# Editing a nanobody against carbon monoxide dehydrogenase subunit G

How does a binder grip a surface where acidic and amide side chains sit among small hydrophobic patches and exposed backbone? Covering polar groups costs them their water, so they need new partners. That is the problem posed by this site on carbon monoxide dehydrogenase subunit G from Bacteroidota. All structures and outcomes here are model predictions, and experiments might show otherwise.

Target sequence, possibly a single domain: MQLTGSHVVNAPVQTIWAMLMDTDVLAQIVPAVSRLEKVAENEYKAIAEIKLGPVSGSFSGSLSLADIRENEGYTLLVKQNSKIGNADATVNMALKPVGDNQTEVSFDGNARLSGLLARTGQRVISGVATTLTKQFFENLEGAVANAQ

Starting nanobody: EVQLVESGGGLVQPGGSLRLSCAASGRTFSTHIMAWFRQAPGQEREFVAGITSSSGVALYADSVRGRFTNSRDNSKNTLYLQMNSLRAEDTAVYYCAASDVSGFKDFQRPELYDYWGQGTLVTVSS

The two are predicted to dock like this:
């Protein structure tokens, strides 16, 4: 399953980078996350509670960062487990300055689903992904607005 | 151990301003989030504003957004709350709080804070 999203945020790239590297801010931005615990450098344990109709449940697992290029991007490696199945994803995150106080934040990646999640219709799963993507960018804009 | 001491409370007229200070001391001064809460008589403690230690992102309750500014001076180990355009409903005891636990979505809940000051009274009255 392909995961993509892009949004221009009204902040300098350094500000957005600092937010994405701040565990407390990141916990506000990532949708459905109730706890994001740093367990090692670039490694996190995440607990998420998704309440999106047929895709509802508690997910837990790991998040790790690889290929980190300060103020430019990183690869996010996600392994999440739940009673309805597992979700493993590789997501490339990129930050690109596009003007004074404007940064394009984008991601492109793939997820592999197992269990009942794998048997869920593509329209339903795509709808969930779209909703979570919208929530992510709305939360990021909110964090930027509070920082200014 | 972290110790927090608030100061700067007092009596002020509606529309006025006050600046609260929270002096922090101890080994875990660079905690993950510091916050201001307030409590009016007969009410529960209410989140006012927070600031993250890593990136300095300030967060505000809707009732104070645009009127209050939360900031931190790490060289003085001090958290500030600049309160402008004060209203009668801002009357409360204001508490400084700090958490040494990170990554919680709902940080406006007082239960997530490990350290608390004793409070400073702010009265907004004509």
């Amino acid at each position: 399953m392909q995961l993509t999203g892009s949004h221009v945020v009204n902040a300098p790239v350094q500000t957005i980078w600092a937010m994405l590297m701040d565990t407390d801010v990141l916990a506000q931005i990532v949708p459905a996350v109730s706890r994001l615990e740093k367990v090692a450098e670039n490694e996190y344990k995440a607990i998420a509670e998704i309440k999106l109709g047929p895709v509802s449940g508690s997910f837990s697992g790991s998040l790790s960062l690889a290929d980190i290029r300060e103020n430019e991007g990183y690869t996010l490696l996600v392994k999440q487990n739940s009673k309805i199945g597992n979700a493993d994803a590789t997501v490339n995150m990129a930050l690109k300055p596009v003007g004074d106080n404007q940064t394009e934040v984008s991601f492109d990646g793939n997820a592999r689903l197992s269990g009942l999640l794998a048997r869920t219709g593509q329209r339903v799963i795509s709808g969930v992904a779209t909703t979570l993507t919208k929530q992510f960018f709305e939360n990021l804009e909110g964090a930027v607005a509070n920082a200014q | 151990e972290v110790q927090l001491v608030e100061s700067g409370g007092g009596l002020v007229q509606p529309g006025g301003s006050l600046r609260l200070s929270c002096a922090a001391s101890g080994r875990t001064f660079s905690t993950h989030i510091m916050a201001w809460f307030r409590q009016a008589p007969g009410q529960e403690r209410e989140f006012v504003a927070g600031i993250t230690s890593s990136s300095g992102v300030a967060l505000y309750a809707d009732s104070v957004r645009g009127r209050f500014t939360n900031s931190r001076d790490n060289s003085k180990n001090t958290l500030y709350l600049q309160m402008n355009s004060l209203r009668a409903e801002d009357t409360a005891v204001y508490y400084c709080a700090a958490s040494d636990v990170s990554g919680f979505k709902d940080f406006q809940r007082p239960e997530l804070y490990d350290y608390w000051g004793q409070g400073t009274l702010v009265t907004v009255s004509s």

Numbering is sequential along each chain, without an antibody scheme. Each candidate edits the working design, the best nanobody so far.

Initially, the binder's CDR2 lies against target A18, M19, D22, D24 and V25. CDR3 reaches from target D24 and Q28 to the strand at S34 to L36, while framework R65 hydrogen-bonds to target N146.

## Candidate 1

The edits are T to M at position 52, S to A at 54, G to T at 103 and F to W at 107. In CDR2, T52 hydrogen-bonds to target D22 and S54 rests against it. In CDR3, G103 bonds through its backbone to target D24 and L36, and F107 touches target Q28.

Swapping these in is predicted to leave a far weaker binder. No reliable pose emerges, and no single edit can be blamed.

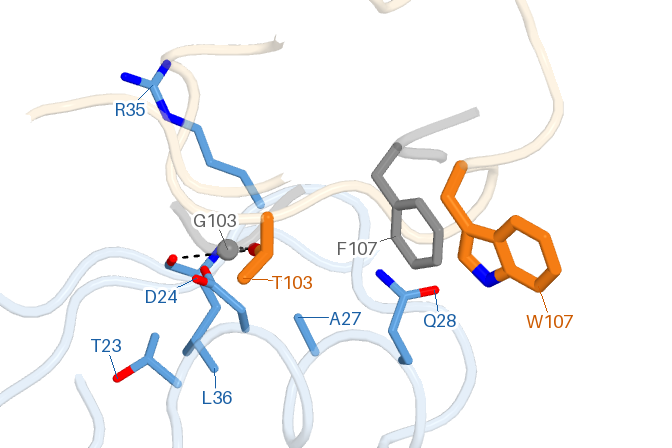
Edits at 103 and 107 near target D24, Q28 and L36, with old side chains gray, new ones orange and target residues blue. Here and below, any dashes link polar atoms that lie close in one sampled model; the discussion ignores those that don't recur across predictions.

## Candidate 2

G to A at position 103 adds a methyl group where the binder's backbone meets target D24 and L36.

Against the working design, this is predicted to underperform, and its placement is uncertain. Perhaps the close approach leaves no room, or the loop needs a conformation that glycine adopts most easily.

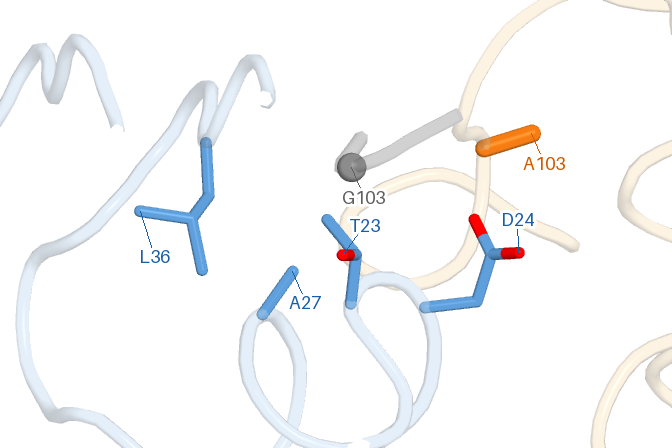
G to A at 103, overlaid on the earlier pose, near target D24 and L36.

## Candidate 3

This candidate changes A to L at position 58, V to R at 101, F to R at 104 and K to E at 105. A58 grazes target N146, V101 grazes target R35, and F104 leans on R35. K105 hydrogen-bonds to the target backbone at A27, Q28 and V30.

With these in place, modelled binding falls far behind, without a dependable pose. Glutamate cannot donate to carbonyls as lysine does, and the arginines may repel target R35, but neither effect is isolated.

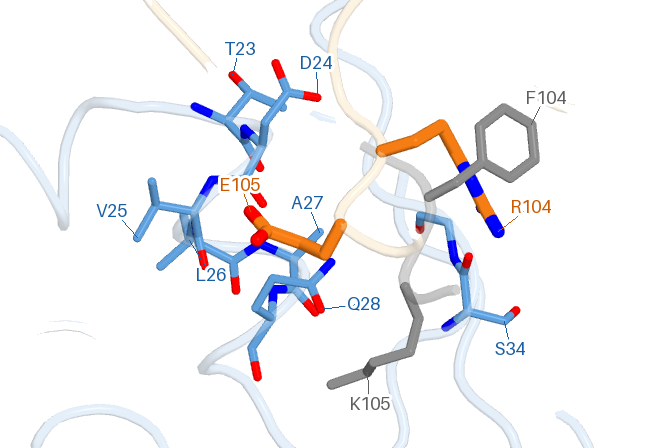
Edits at 104 and 105, overlaid on the earlier pose, near target A27, Q28 and R35.

## Candidate 4

V to M at position 57 lengthens a CDR2 side chain that sits on target M19 and V25.

The swap is predicted to leave an about equally good binder, so valine stays. Methionine touches target A18 and M19, apparently trading one hydrophobic contact for another.

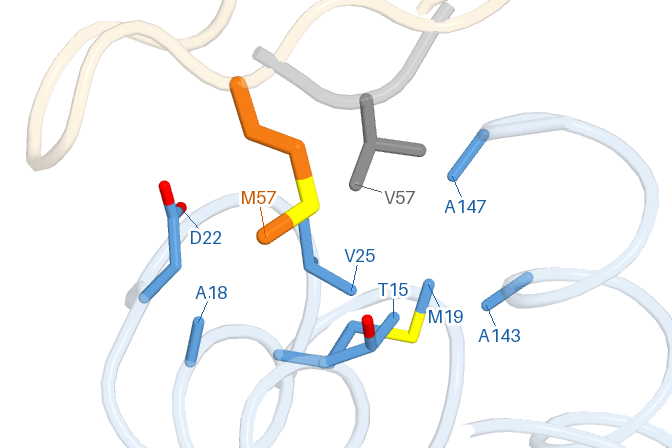
V to M at 57 beside target A18, M19 and V25.

## Candidate 5

G to Y at position 103 brings an aromatic ring to the backbone contact with target D24 and L36.

The computed result is worse than the working design, with no trustworthy pose. Since alanine also loses, the likely problem is having any side chain here.

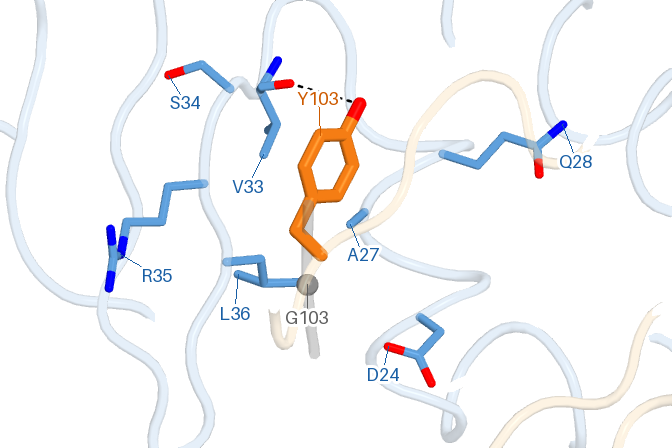
G to Y at 103 near target D24, Q28 and L36.

## Candidate 6

The edits are F to S at position 29, V to I at 57, F to Y at 107 and Q to L at 108. V57 touches target M19 and V25, and F107 touches target Q28. F29 and Q108 make no lasting contact.

With these in place, the binder is predicted to roughly match the working design, which is retained. I57 additionally reaches target D22 and Y107 keeps Q28, while binder S54 and S55 each give up some packing. The changes may offset one another.

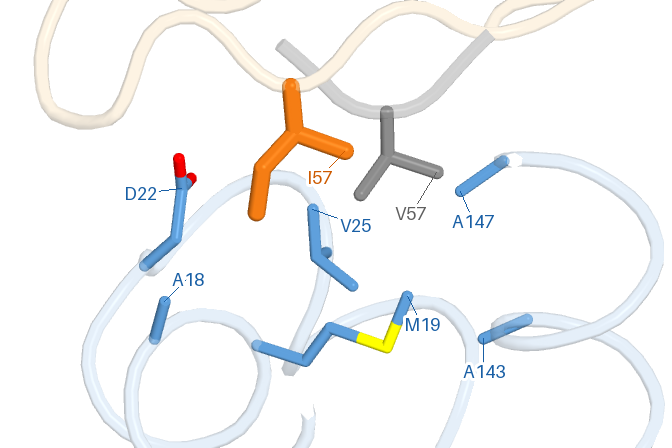
V to I at 57 beside target M19, D22 and V25.

## Candidate 7

V to A at position 57 trims the side chain resting on target M19 and V25.

Swapping in alanine leaves predicted binding about level, and valine stays. A57 only brushes target V25, suggesting that this packing contributes little.

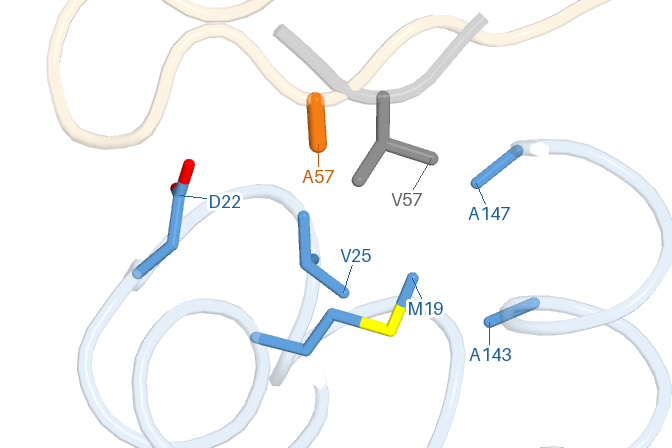
V to A at 57 near target M19 and V25.

## Candidate 8

A to P at position 58 alters a CDR2 residue in slight contact with target N146.

This is predicted to outperform the working design, and it is carried forward. Proline settles against target N146 and A147, at the end of a helix. Its ring probably adds contact surface and may also stiffen the loop.

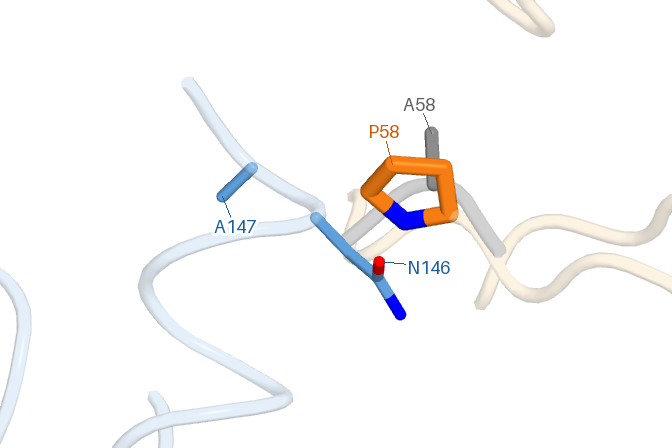
A to P at 58 beside target N146 and A147.

## Candidate 9

In CDR3, F goes to R at position 107, Q to F at 108 and Y to F at 113. Of the old residues, only F107 steadily touches the target, at Q28.

With these in place, the binder is predicted to fare much worse, and no clear pose is found. Losing the ring against target Q28 may matter, though the other edits could disturb the loop.

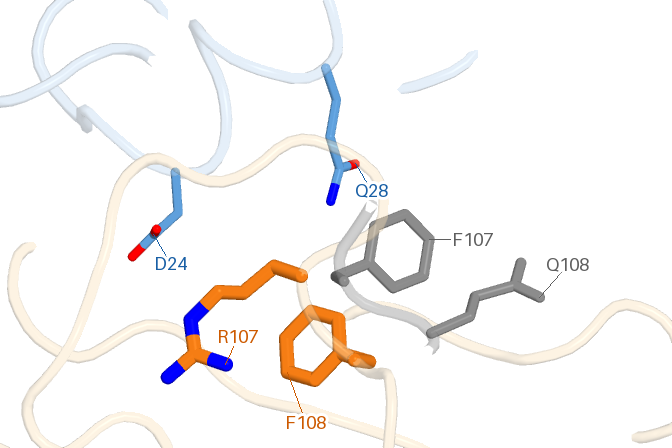
Edits at 107 and 108 near target D24 and Q28.

## Candidate 10

K to Q at position 105 replaces the lysine that bonds to the target backbone at A27, Q28 and V30 and lies along V33 and S34.

The swap is predicted to give a far weaker binder, with no reliable placement. Carbonyls at the end of a helix suit a positive charge, and the shorter, neutral glutamine probably serves them poorly.

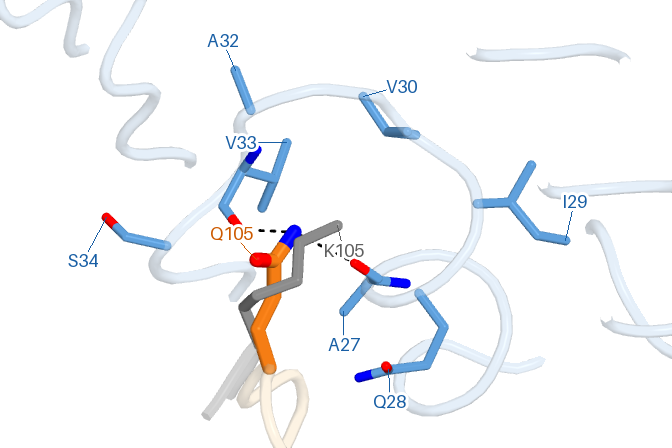
K to Q at 105 near target A27, Q28 and V30.

## Candidate 11

G to A at position 103, beside target D24 and L36, is now tried with P58 present.

In prediction it falls far below the working design, again without a settled pose. The proline evidently does not compensate for losing glycine.

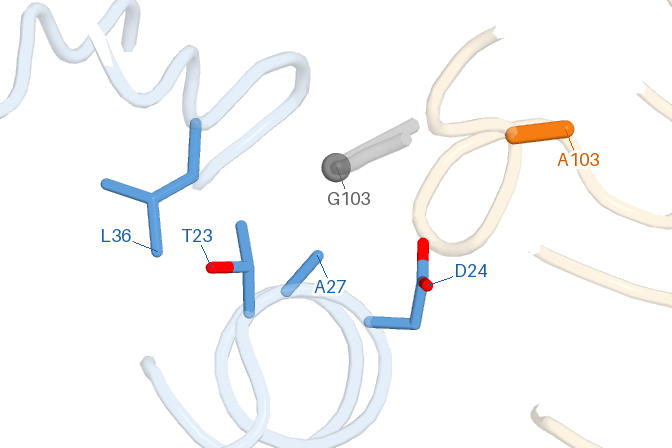
G to A at 103, overlaid on the earlier pose, beside target T23, D24 and L36.

## Candidate 12

The edits are I to A at position 33, S to D at 54, S to E at 55 and K to F at 105. I33, in CDR1, touches target D24. Both serines contact target D22, S55 through hydrogen bonds, and K105 engages the backbone around target Q28.

With these in place, predicted binding is far poorer and the pose is unresolved. Plausibly the new acids repel target D22 while phenylalanine leaves the carbonyls unpartnered.

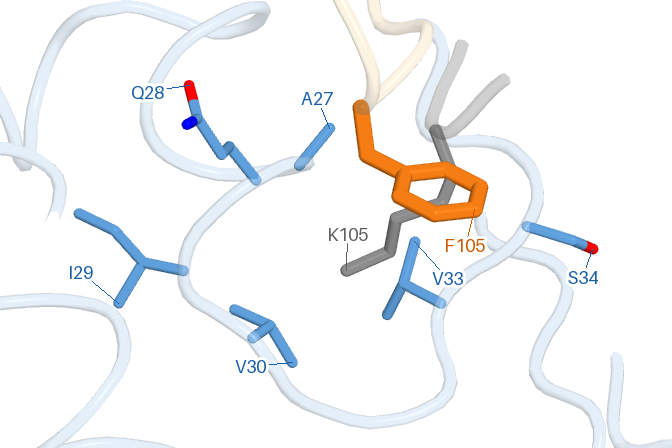
K to F at 105 near target A27, Q28 and V30.

## Candidate 13

Here V goes to I at position 57, D to G at 100, K to R at 105 and F to Y at 107. V57 touches target M19 and V25, D100 has no steady partner, K105 binds the backbone around target Q28, and F107 lies against Q28.

Swapping these in is predicted to make a stronger binder, and all are kept. I57 extends to target A18 and D22. R105 keeps the charge and the backbone bonds to target Q28 and S34, but its side chain now bonds to the V33 backbone. Y107 gains a hydrogen bond to target N146, as does the backbone of binder Y60.

Better anchoring at target N146 may help, but credit cannot be assigned: I57 and Y107 also appeared in candidate 6, which only tied.

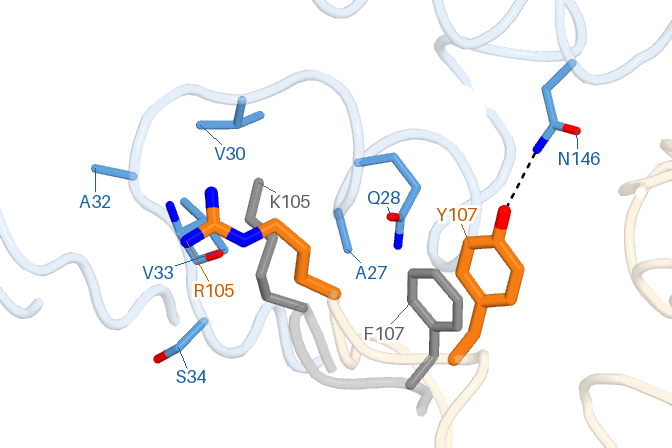
Edits at 105 and 107 among target Q28, V33, S34 and N146.

## Candidate 14

The edits are L to N at position 59, G to F at 103 and R to E at 105. L59 skims target N146, G103 bonds to target D24 and L36, and R105 to target Q28, V33 and S34.

The set is predicted to underperform badly and yields no dependable pose. That fits the earlier losses on removing either the glycine or the positive charge.

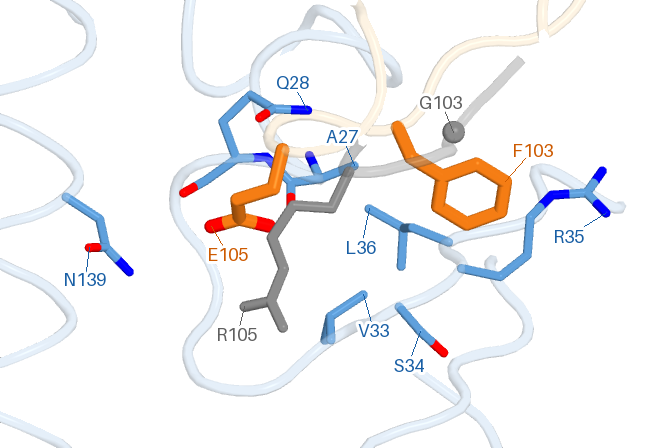
Edits at 103 and 105, overlaid on the earlier pose, near target Q28, S34 and L36.

## Candidate 15

S goes to Y at position 54, F to M at 104 and D to K at 106. S54 now only grazes target D22. F104 leans on target R35 and bonds through its backbone to Q28, while D106 has no stable contact.

With these in place, the binder is predicted to outperform the working design and replaces it. Y54 lies against target M21 and D22, M104 preserves the old contacts, and K106 finds no steady partner. The tyrosine's added surface is a plausible cause, although the charge reversal could contribute.

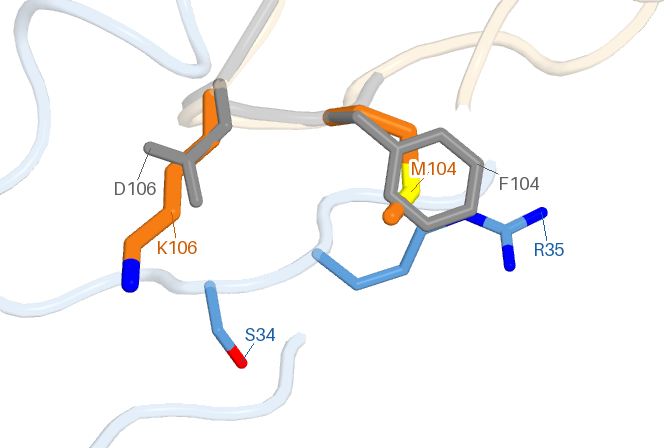
Edits at 104 and 106 near target S34 and R35.

## Candidate 16

The edits are I to R at position 33, Y to H at 54 and S to D at 102. I33 touches target D24, Y54 covers target M21 and D22, and S102 makes a backbone bond to target R35.

The swaps are predicted to leave a much weaker binder. R33 forms a salt bridge with target D24, but D102 brings a negative charge close to that same acid, and H54 loses target M21. Repulsion and lost packing may outweigh the bridge.

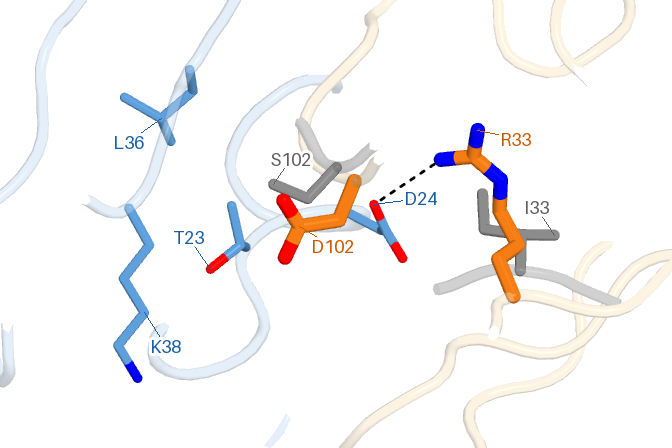
Edits at 33 and 102 near target T23 and D24.

## Candidate 17

Y goes to R at position 54, G to F at 103 and Y to E at 107. Y54 touches target M21 and D22, G103 bonds to target D24 and L36, and Y107 spans target Q28 and N146.

Its computed standing is far below the working design, with placement uncertain. Losing glycine could suffice, so this says little about the tyrosines.

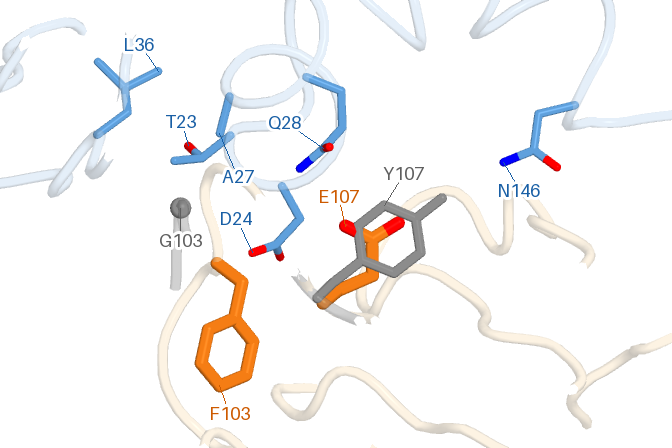
Edits at 103 and 107, overlaid on the earlier pose, near target D24, Q28 and N146.

## Candidate 18

The edits are S to V at position 55, G to K at 56 and M to W at 104. S55 hydrogen-bonds to the backbone of target A18 and, through its own backbone, to D22. G56 brushes target D22, and M104 rests on target R35.

With these in place, predicted binding drops sharply. V55 gains hydrophobic contacts, K56 makes a backbone bond with target Q148, and W104 still meets R35. However, the bond to A18 disappears, binder T52 loses its bond to target D22, and Y54 leaves target M21. The new contacts probably cannot repay that disruption.

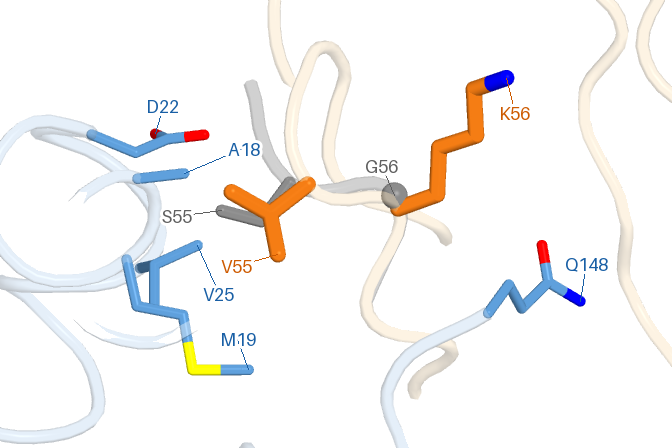
Edits at 55 and 56, with the old binder overlaid on the new pose, near target A18, D22 and Q148.

## What this target wants

Candidate 15 is the best overall, predicted to bind far better than the start, with moderate confidence in its interface. It carries Y54, I57, P58, G100, M104, R105, K106 and Y107.

Final sequence: EVQLVESGGGLVQPGGSLRLSCAASGRTFSTHIMAWFRQAPGQEREFVAGITSYSGIPLYADSVRGRFTNSRDNSKNTLYLQMNSLRAEDTAVYYCAASGVSGMRKYQRPELYDYWGQGTLVTVSS

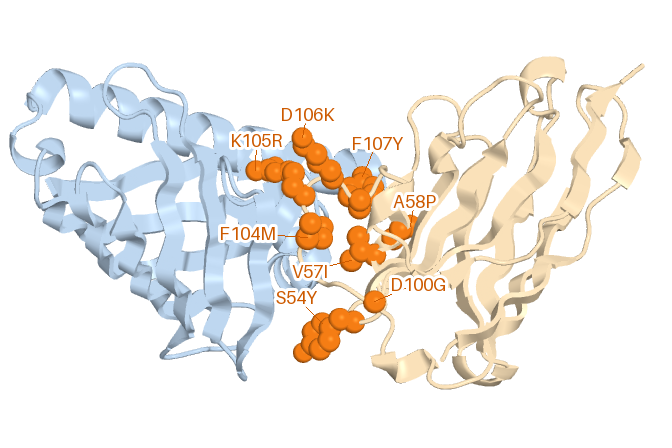
The final complex, with the target pale blue, the binder pale orange and side chains changed from the start as orange spheres.

In CDR3, the predictions favor glycine at 103, whose backbone meets target D24 and L36, and lysine or arginine at 105, facing the backbone from target Q28 to V33. The best designs have an aromatic ring at 107 against target Q28, and phenylalanine or methionine at 104 against target R35.

In CDR2, they favor proline at 58 beside target A147 and accept various hydrophobic residues at 57. Less certainly, since the evidence comes from combined edits, they favor small hydroxyl residues at 52 and 55 around target D22, and tyrosine at 54 over target M21.

They argue against any side chain at 103, against losing the positive charge at 105 and, more tentatively, against acids near target D22 and D24 or trading CDR2's hydrogen bonds for hydrophobic bulk.